# A nanobody against a Sel1 repeat family protein

The target is a Sel1 repeat family protein from Arundo donax, possibly a single domain of it.

Target sequence: MYNISLCYNFGEGLAHDPVRAKKWLQLAADCGHKKALYECGIKLCAAGDKVKSLTYLELATRRGETAAAHMRDVIIESLSVANAQRALSDADKWKPRALHPRR

Starting nanobody, numbered sequentially along the chain: QVQLVESGGGLVQAGGSLRLSCAASGRSISGYSMAWFRQAPGKEREFVAAVNSGGSTDYADSVKGRFTISRDNAKNTVFLQMNSLKPEDTAVYYCAASLRRRLSRETPSYHYWGQGTQVTVSS

This is the structural model for those sequences.
């Protein structure tokens, strides 16, 4: 999913398709892929949603994406304690989407 | 912003005691989980002890019964009382703080770190 996202976004070997790249990136993040969580966190910060960005960056950091930790800590400094704690509580409640749905 | 400064490290004989202090500034630590980690030369940083805002504690097995973490929110300070010290306790000791309310033994869960204080236990 994440590698397919990169292929569509940069047009490597296929036609450039940023819309499909975004869709695959989000699916990979929903499944808990650490690089996808990190990229989603970056995009949310750029869009101004620092609270949700912190949740994604925290998830990426916990899953071993060490590059996410620096940006996470920068965002923490720009948020109130209450908003940062809310984002971290959301990360504690977050569960990855199952690839194979169950009844 | 939270800044953390450790003190109280030094040289001590095996079997002795030390008390480390971590002075926090910038914000009150009353809502934070606080922890001590240590790092010996050539090793990864390892968990020692933690205390959450509600006073619940966790200790690494290697220090349980010998070390006591405590906090004084009025002084914005965290302590590590280290008794019955052994040469394997030799390390740089780091104070850490987390906005996460659940205690964790993992370094990525901690958002603020001190510069460390050296503890050396001689045989």

All structures and binding effects here are computed rather than measured, and they may be mistaken.

## The end of CDR3 and its CDR1 neighbour

With p.Tyr110Pro/p.Tyr112Leu in place, the binder is predicted to underperform the starting design, our first baseline. In CDR3, Tyr112 hydrogen-bonds to the target's Glu77, while Tyr110 only grazes the target's Arg72. Leucine cannot make that side-chain bond, and proline restricts the backbone. Either could matter, but the variant cannot be placed reliably, and the baseline stands.

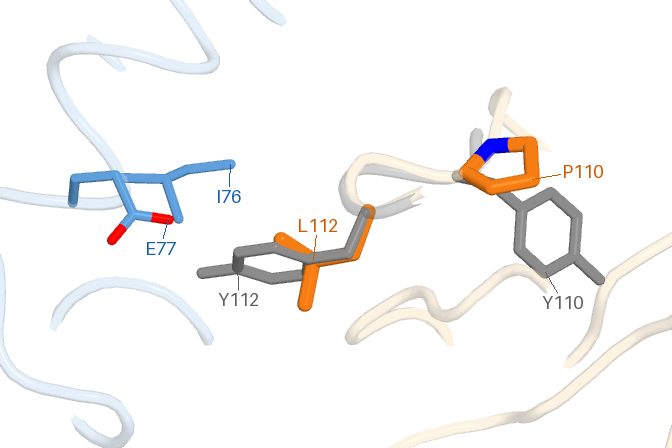
The p.Tyr110Pro/p.Tyr112Leu variant is laid onto the earlier design's pose near target Ile76 and Glu77, with old side chains gray, new ones orange and target residues blue. Here and below, any dashes link polar atoms that lie close in one sampled model; the discussion ignores those that don't recur across predictions.

In the next trial, p.Gly31His/p.Tyr110Glu weakens predicted binding. Gly31, in CDR1, hydrogen-bonds through its backbone to the target's Gln85. Histidine adds a ring beside that bond, while glutamate swaps an aromatic group for a charge at binder position 110. The resulting pose is too uncertain to show which is less welcome, and neither is kept.

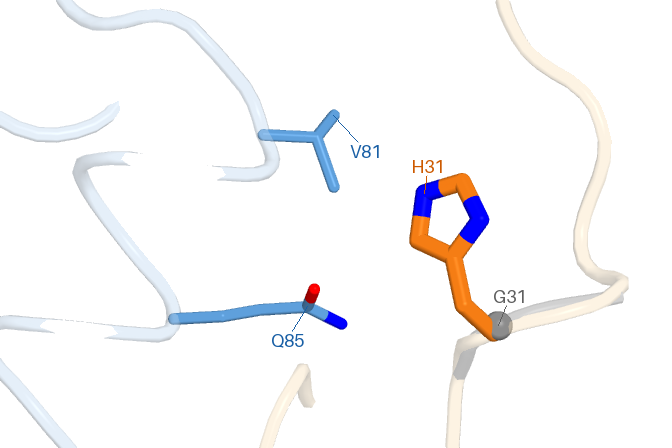
The p.Gly31His substitution is laid onto the earlier design's pose, with target Val81 and Gln85.

Predicted affinity improves with p.Gly31Asp/p.Pro108Val. The binder's Asp31 keeps the backbone bond to target Gln85 and now rests against target Val81. In CDR3, Val108 retains proline's backbone hydrogen bond to target Arg72 and also meets target Thr61. Both seem to add a little packing without disturbing an existing bond, so the credit cannot be divided. The pair enters the baseline.

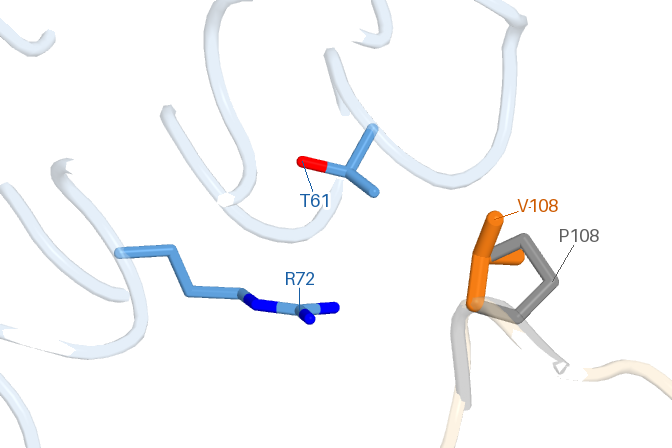
The p.Pro108Val substitution is shown with target Thr61 and Arg72.

In this binder, p.Arg101Tyr/p.Tyr112Arg boosts predicted binding. Tyr112, by now lying against the target's Ile76 and Glu77, gives way to an arginine that forms a salt bridge with Glu77, a natural partner for a positive side chain. There are costs: the binder's Tyr101 has no lasting contact where arginine hydrogen-bonded to target Gln85, and CDR1 Arg27 eases off target Val81. The bridge may outweigh these losses, though the trial does not isolate it. Both substitutions are carried forward.

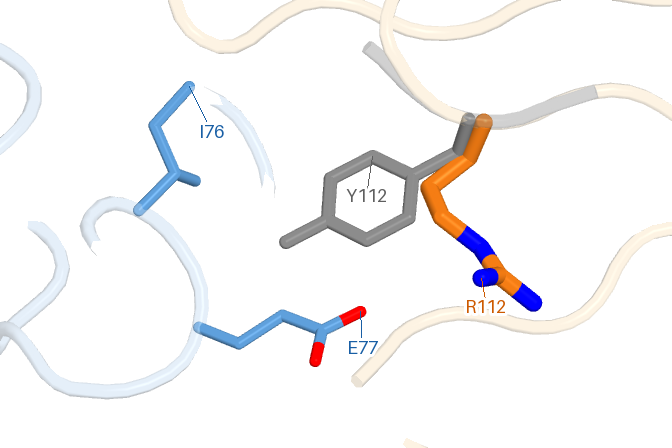
The p.Tyr112Arg substitution is shown with target Ile76 and Glu77.

As a variant of the baseline, p.Asp31Ser/p.Arg112Val is predicted to be about equally effective. The binder's Ser31 holds the backbone bond to target Gln85 but lets go of target Val81, and Val112 gives up the bridge to target Glu77. Meanwhile Gln1, in the binder's framework, gains a hydrogen bond to that glutamate's backbone. This may compensate, or the bridge may matter less than it looks. The baseline keeps Asp31 and Arg112.

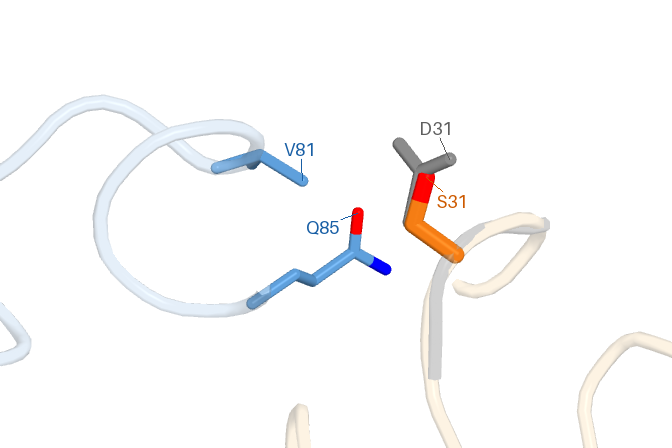
The p.Asp31Ser substitution is shown with target Val81 and Gln85.

## Along the CDR3 loop

The pair p.Arg102Tyr/p.His111Trp makes predicted binding much weaker. In the baseline, the binder's Arg102 lies against target Asp92, and its His111 against target Ile76. Tyrosine removes a positive charge beside an acid, and tryptophan asks for much more room than histidine. Both are plausible liabilities, but no dependable pose emerges to tell them apart. The pair is dropped.

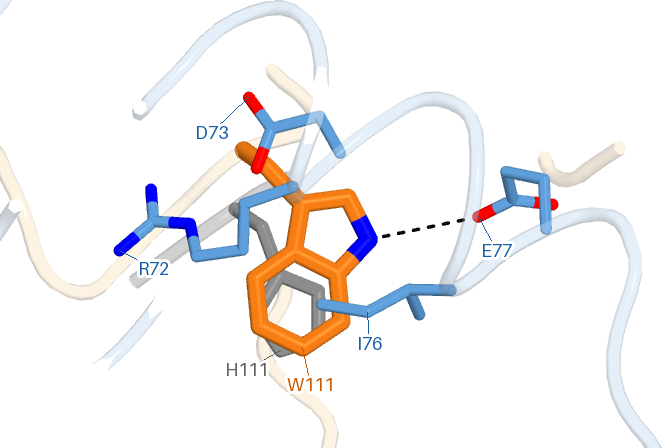
The p.His111Trp substitution is shown with target Arg72, Asp73, Ile76 and Glu77.

With p.Arg100Lys/p.Val108Ser in place, the modelled binder falls far short of the baseline. Its Arg100 normally forms a salt bridge with target Asp92 and lies along target Leu88 and Arg62, despite the latter's like charge. Lysine keeps the charge but lacks the flat guanidinium group, while serine replaces valine's greasy branch at the binder's bond to target Arg72. The placement becomes uncertain, so I can only suspect that shape matters at one or both sites. The baseline holds.

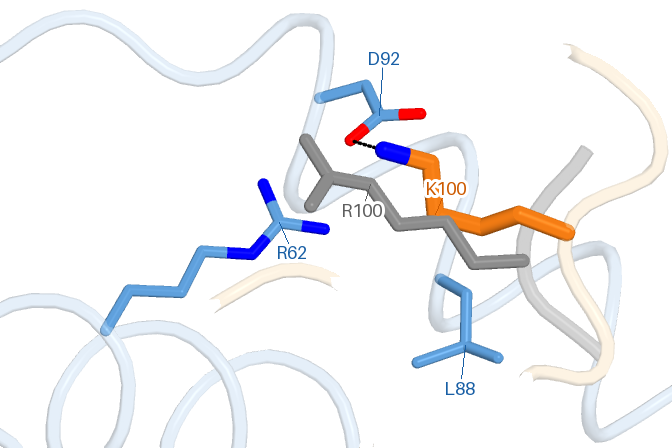
The p.Arg100Lys substitution is shown with target Arg62, Leu88 and Asp92.

Introducing p.Val108Ile/p.Tyr110Asp sharply weakens predicted binding. Isoleucine adds just one carbon to the binder residue that bonds to target Arg72, and aspartate removes the ring of Tyr110. There is no trustworthy pose to inspect. Since that tyrosine has so little contact with the target, any importance it has may lie in supporting the loop. Neither change stays.

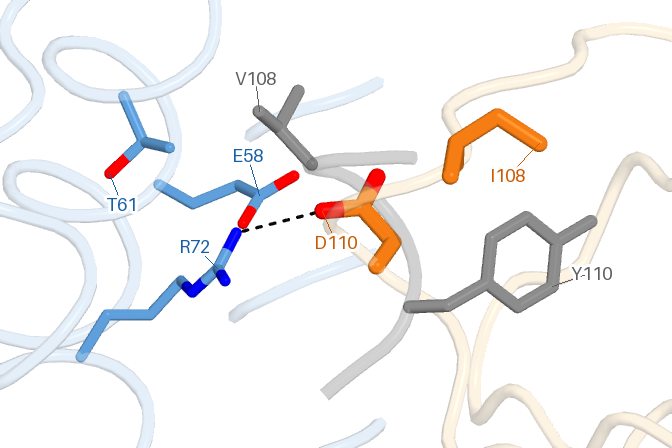
The p.Val108Ile/p.Tyr110Asp pair is shown with target Glu58, Thr61 and Arg72.

Predicted affinity is badly compromised by p.Leu99Lys/p.Arg102Gly. The binder's Leu99 sits against target Gln85, on a helix that also presents the nonpolar Val81, Ala84 and Leu88. Lysine could be awkward there, and glycine removes the binder side chain that rests on target Asp92. These remain guesses, as the complex is poorly defined, and the baseline is unchanged.

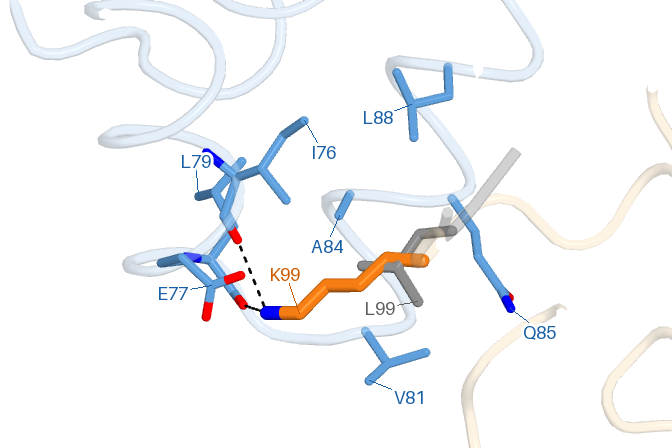
The p.Leu99Lys substitution is shown with target residues including Val81, Ala84, Gln85 and Leu88.

## The CDR1 edge and both flanks of CDR3

In this binder, p.Arg27Ser/p.Arg100Asn greatly reduces predicted binding. Arg27 only brushes the target's Glu77, Leu79 and Val81, and serine makes no lasting contact. The binder's Asn100 still meets target Leu88, but it is short and neutral, and the contacts with target Arg62 and Asp92 disappear. The lost salt bridge is the likelier cause, although the two substitutions are not separated. Both arginines stay.

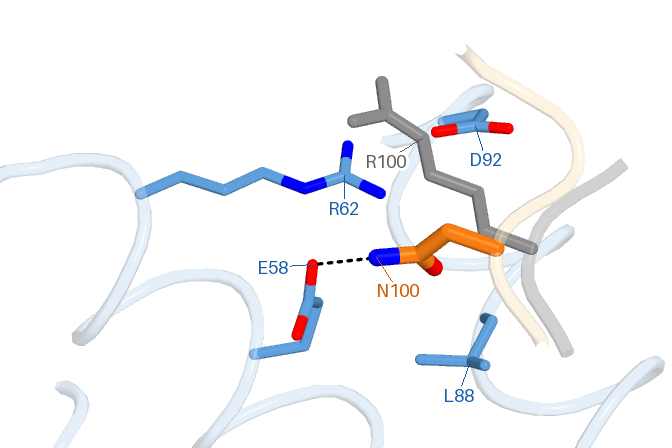
The p.Arg100Asn substitution is shown with target Glu58, Arg62, Leu88 and Asp92.

As a variant of the baseline, p.Arg27Asn/p.His111Val is predicted to be a far weaker binder. Asparagine shortens a CDR1 residue with only glancing contacts, and valine replaces the ring that sits on target Ile76. One might expect valine to suit an isoleucine, yet the variant finds no convincing position on the target. Hydrophobicity at binder position 111 does not seem enough to carry this pair, which is discarded.

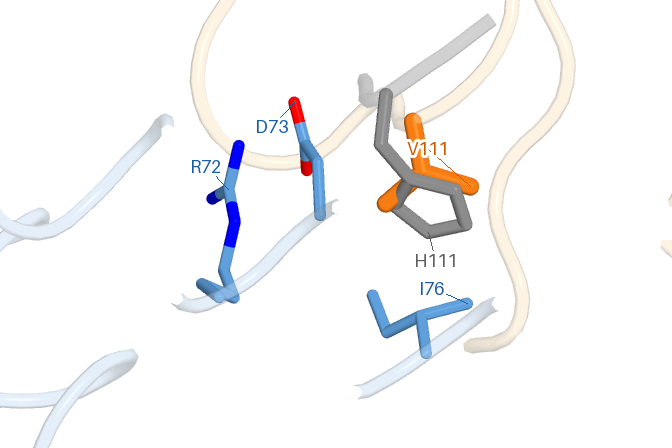
The p.His111Val substitution is shown with target Arg72, Asp73 and Ile76.

The combination p.Ser109Ala/p.His111Asn makes predicted binding much weaker. Binder position 109 has no persistent target contact as either serine or alanine. The binder's Asn111 still lies against target Ile76 and also meets target Asp73, so the contacts do not explain the loss. Histidine's particular shape may count, or the hydroxyl at 109 may help organize the loop. The baseline retains both.

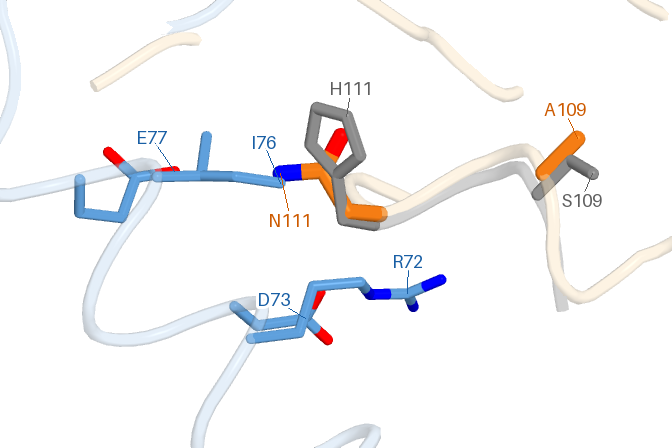
The p.Ser109Ala/p.His111Asn pair is shown with target Arg72, Asp73, Ile76 and Glu77.

With p.Asp31Thr/p.Arg100Gln in place, the binder is expected to underperform the baseline by a wide margin. Its Thr31 keeps the backbone bond to target Gln85 but leaves target Val81, which binder Arg27 now contacts. Gln100 merely skims the target's Glu58, Arg62 and Leu88. The binder's Arg102 takes over the salt bridge to target Asp92, coming close to the positive target Arg62 as it does. I infer that a bridge from elsewhere cannot replace the whole fit of Arg100. The variant is set aside.

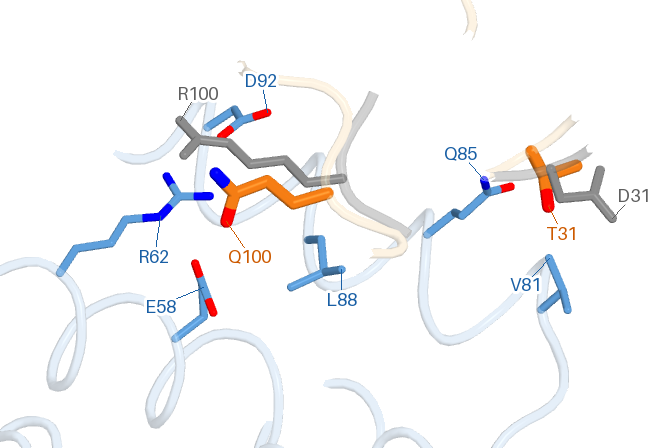
The p.Asp31Thr/p.Arg100Gln pair is shown with target Glu58, Arg62, Val81, Gln85, Leu88 and Asp92.

## The body of CDR3

Introducing p.Val108Leu/p.Tyr110Pro severely weakens predicted binding. Leucine puts a longer side chain where the binder bonds to target Arg72, and proline again replaces the lightly engaged Tyr110. The pose is unreliable. Every variant lacking Tyr110 has fared worse, but each carries another change, so crowding at binder position 108 remains just as possible. The baseline stands.

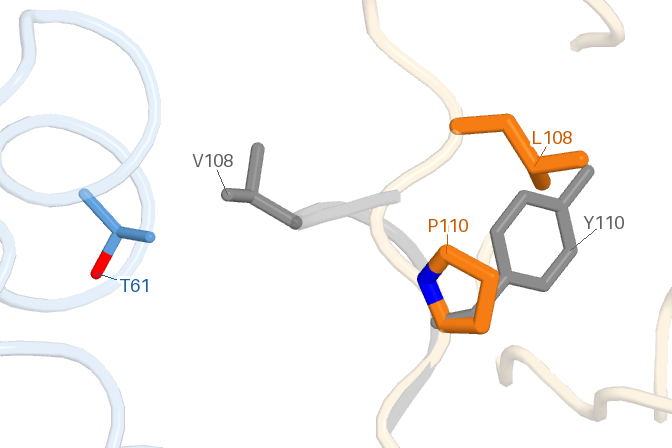
The p.Val108Leu/p.Tyr110Pro variant is laid onto the earlier design's pose, with target Thr61.

Predicted affinity is heavily compromised by p.Leu99Val/p.Arg100Gly. The binder's Val99 meets target Ala84 and Leu88 in place of Gln85, while Gly100 loses the salt bridge and scarcely reaches Leu88. The binder's Arg102 moves from target Asp92 to the like-charged target Arg62, and binder Arg27 replaces Asp31 against target Val81. Losing Arg100 probably leaves an unfavorable arrangement of charges, though valine may contribute. Neither is adopted.

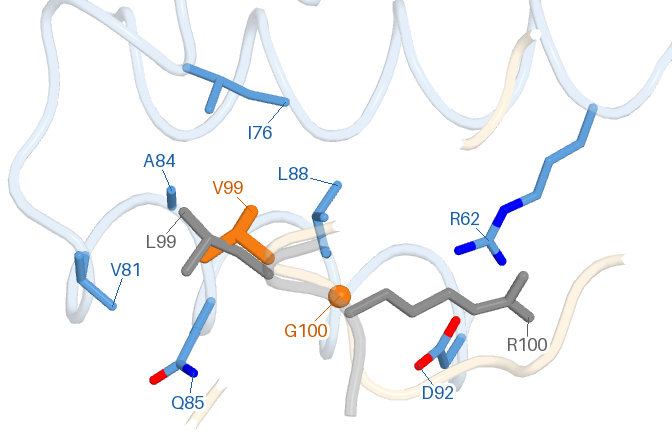
The p.Leu99Val/p.Arg100Gly pair is shown with target residues including Arg62, Ala84, Gln85, Leu88 and Asp92.

In this binder, p.Arg102Lys/p.Ser109Thr boosts predicted binding. Lys102 rests against target Asp92 as arginine did, and Thr109, like serine, has no lasting contact with the target. The gain is not evident from the contacts. Both substitutions preserve chemistry, a positive charge and a hydroxyl respectively, and may simply fine-tune the loop. They join the baseline.

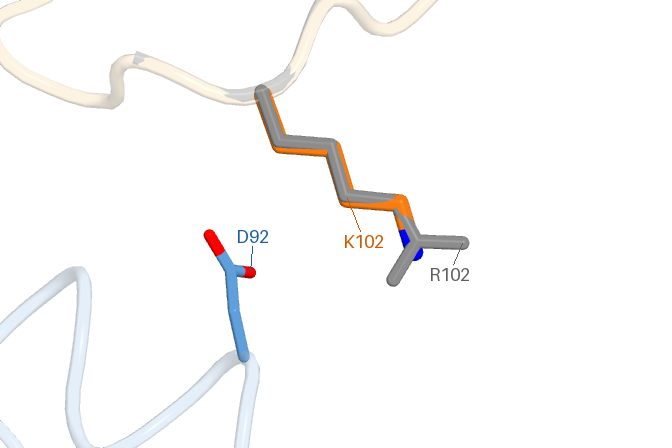
The p.Arg102Lys substitution is shown with target Asp92.

## The interface as a whole

This design is the best of the run, with a confidently modelled interface and far stronger predicted binding than the start. It carries p.Gly31Asp/p.Arg101Tyr/p.Arg102Lys/p.Pro108Val/p.Ser109Thr/p.Tyr112Arg.

Final nanobody: QVQLVESGGGLVQAGGSLRLSCAASGRSISDYSMAWFRQAPGKEREFVAAVNSGGSTDYADSVKGRFTISRDNAKNTVFLQMNSLKPEDTAVYYCAASLRYKLSRETVTYHRWGQGTQVTVSS

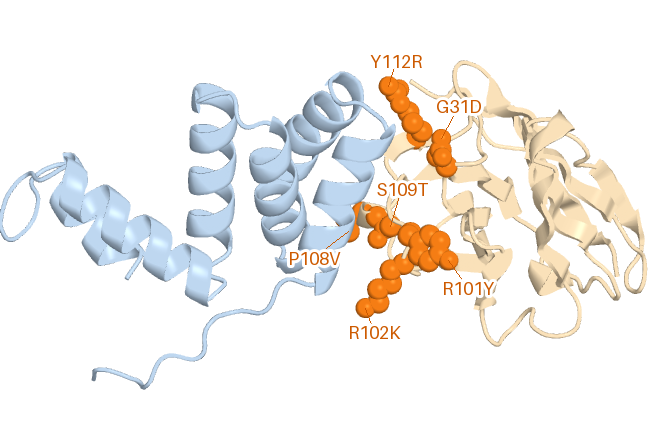
The whole final complex is shown with the target pale blue, the binder pale orange and the side chains that differ from the start as orange spheres.

The predictions favor a binder that presents positive side chains to the target's Asp92: arginine at position 100, bridging it, and lysine or arginine at 102 alongside. They favor leucine at binder position 99 against target Gln85, and a small residue at 31 whose backbone bonds to that glutamine, with aspartate also reaching target Val81. Elsewhere they favor a compact valine at binder position 108, touching target Thr61 and bonding through its backbone to target Arg72, and histidine at 111 against target Ile76.

The target's Glu77 looks less demanding. The binder's Gln1 rests against it in the final model, while the Arg112 bridge is no longer among the main contacts.

The predictions argue most consistently against replacing the binder's Arg100, His111 or Tyr110. They also discourage removing the charge at 102, the hydroxyl at 109, Leu99 or Arg27, and exchanging Val108 for a larger or polar residue. Because every substitution is tested with a partner, these preferences are inferred from patterns across trials, and none is established on its own.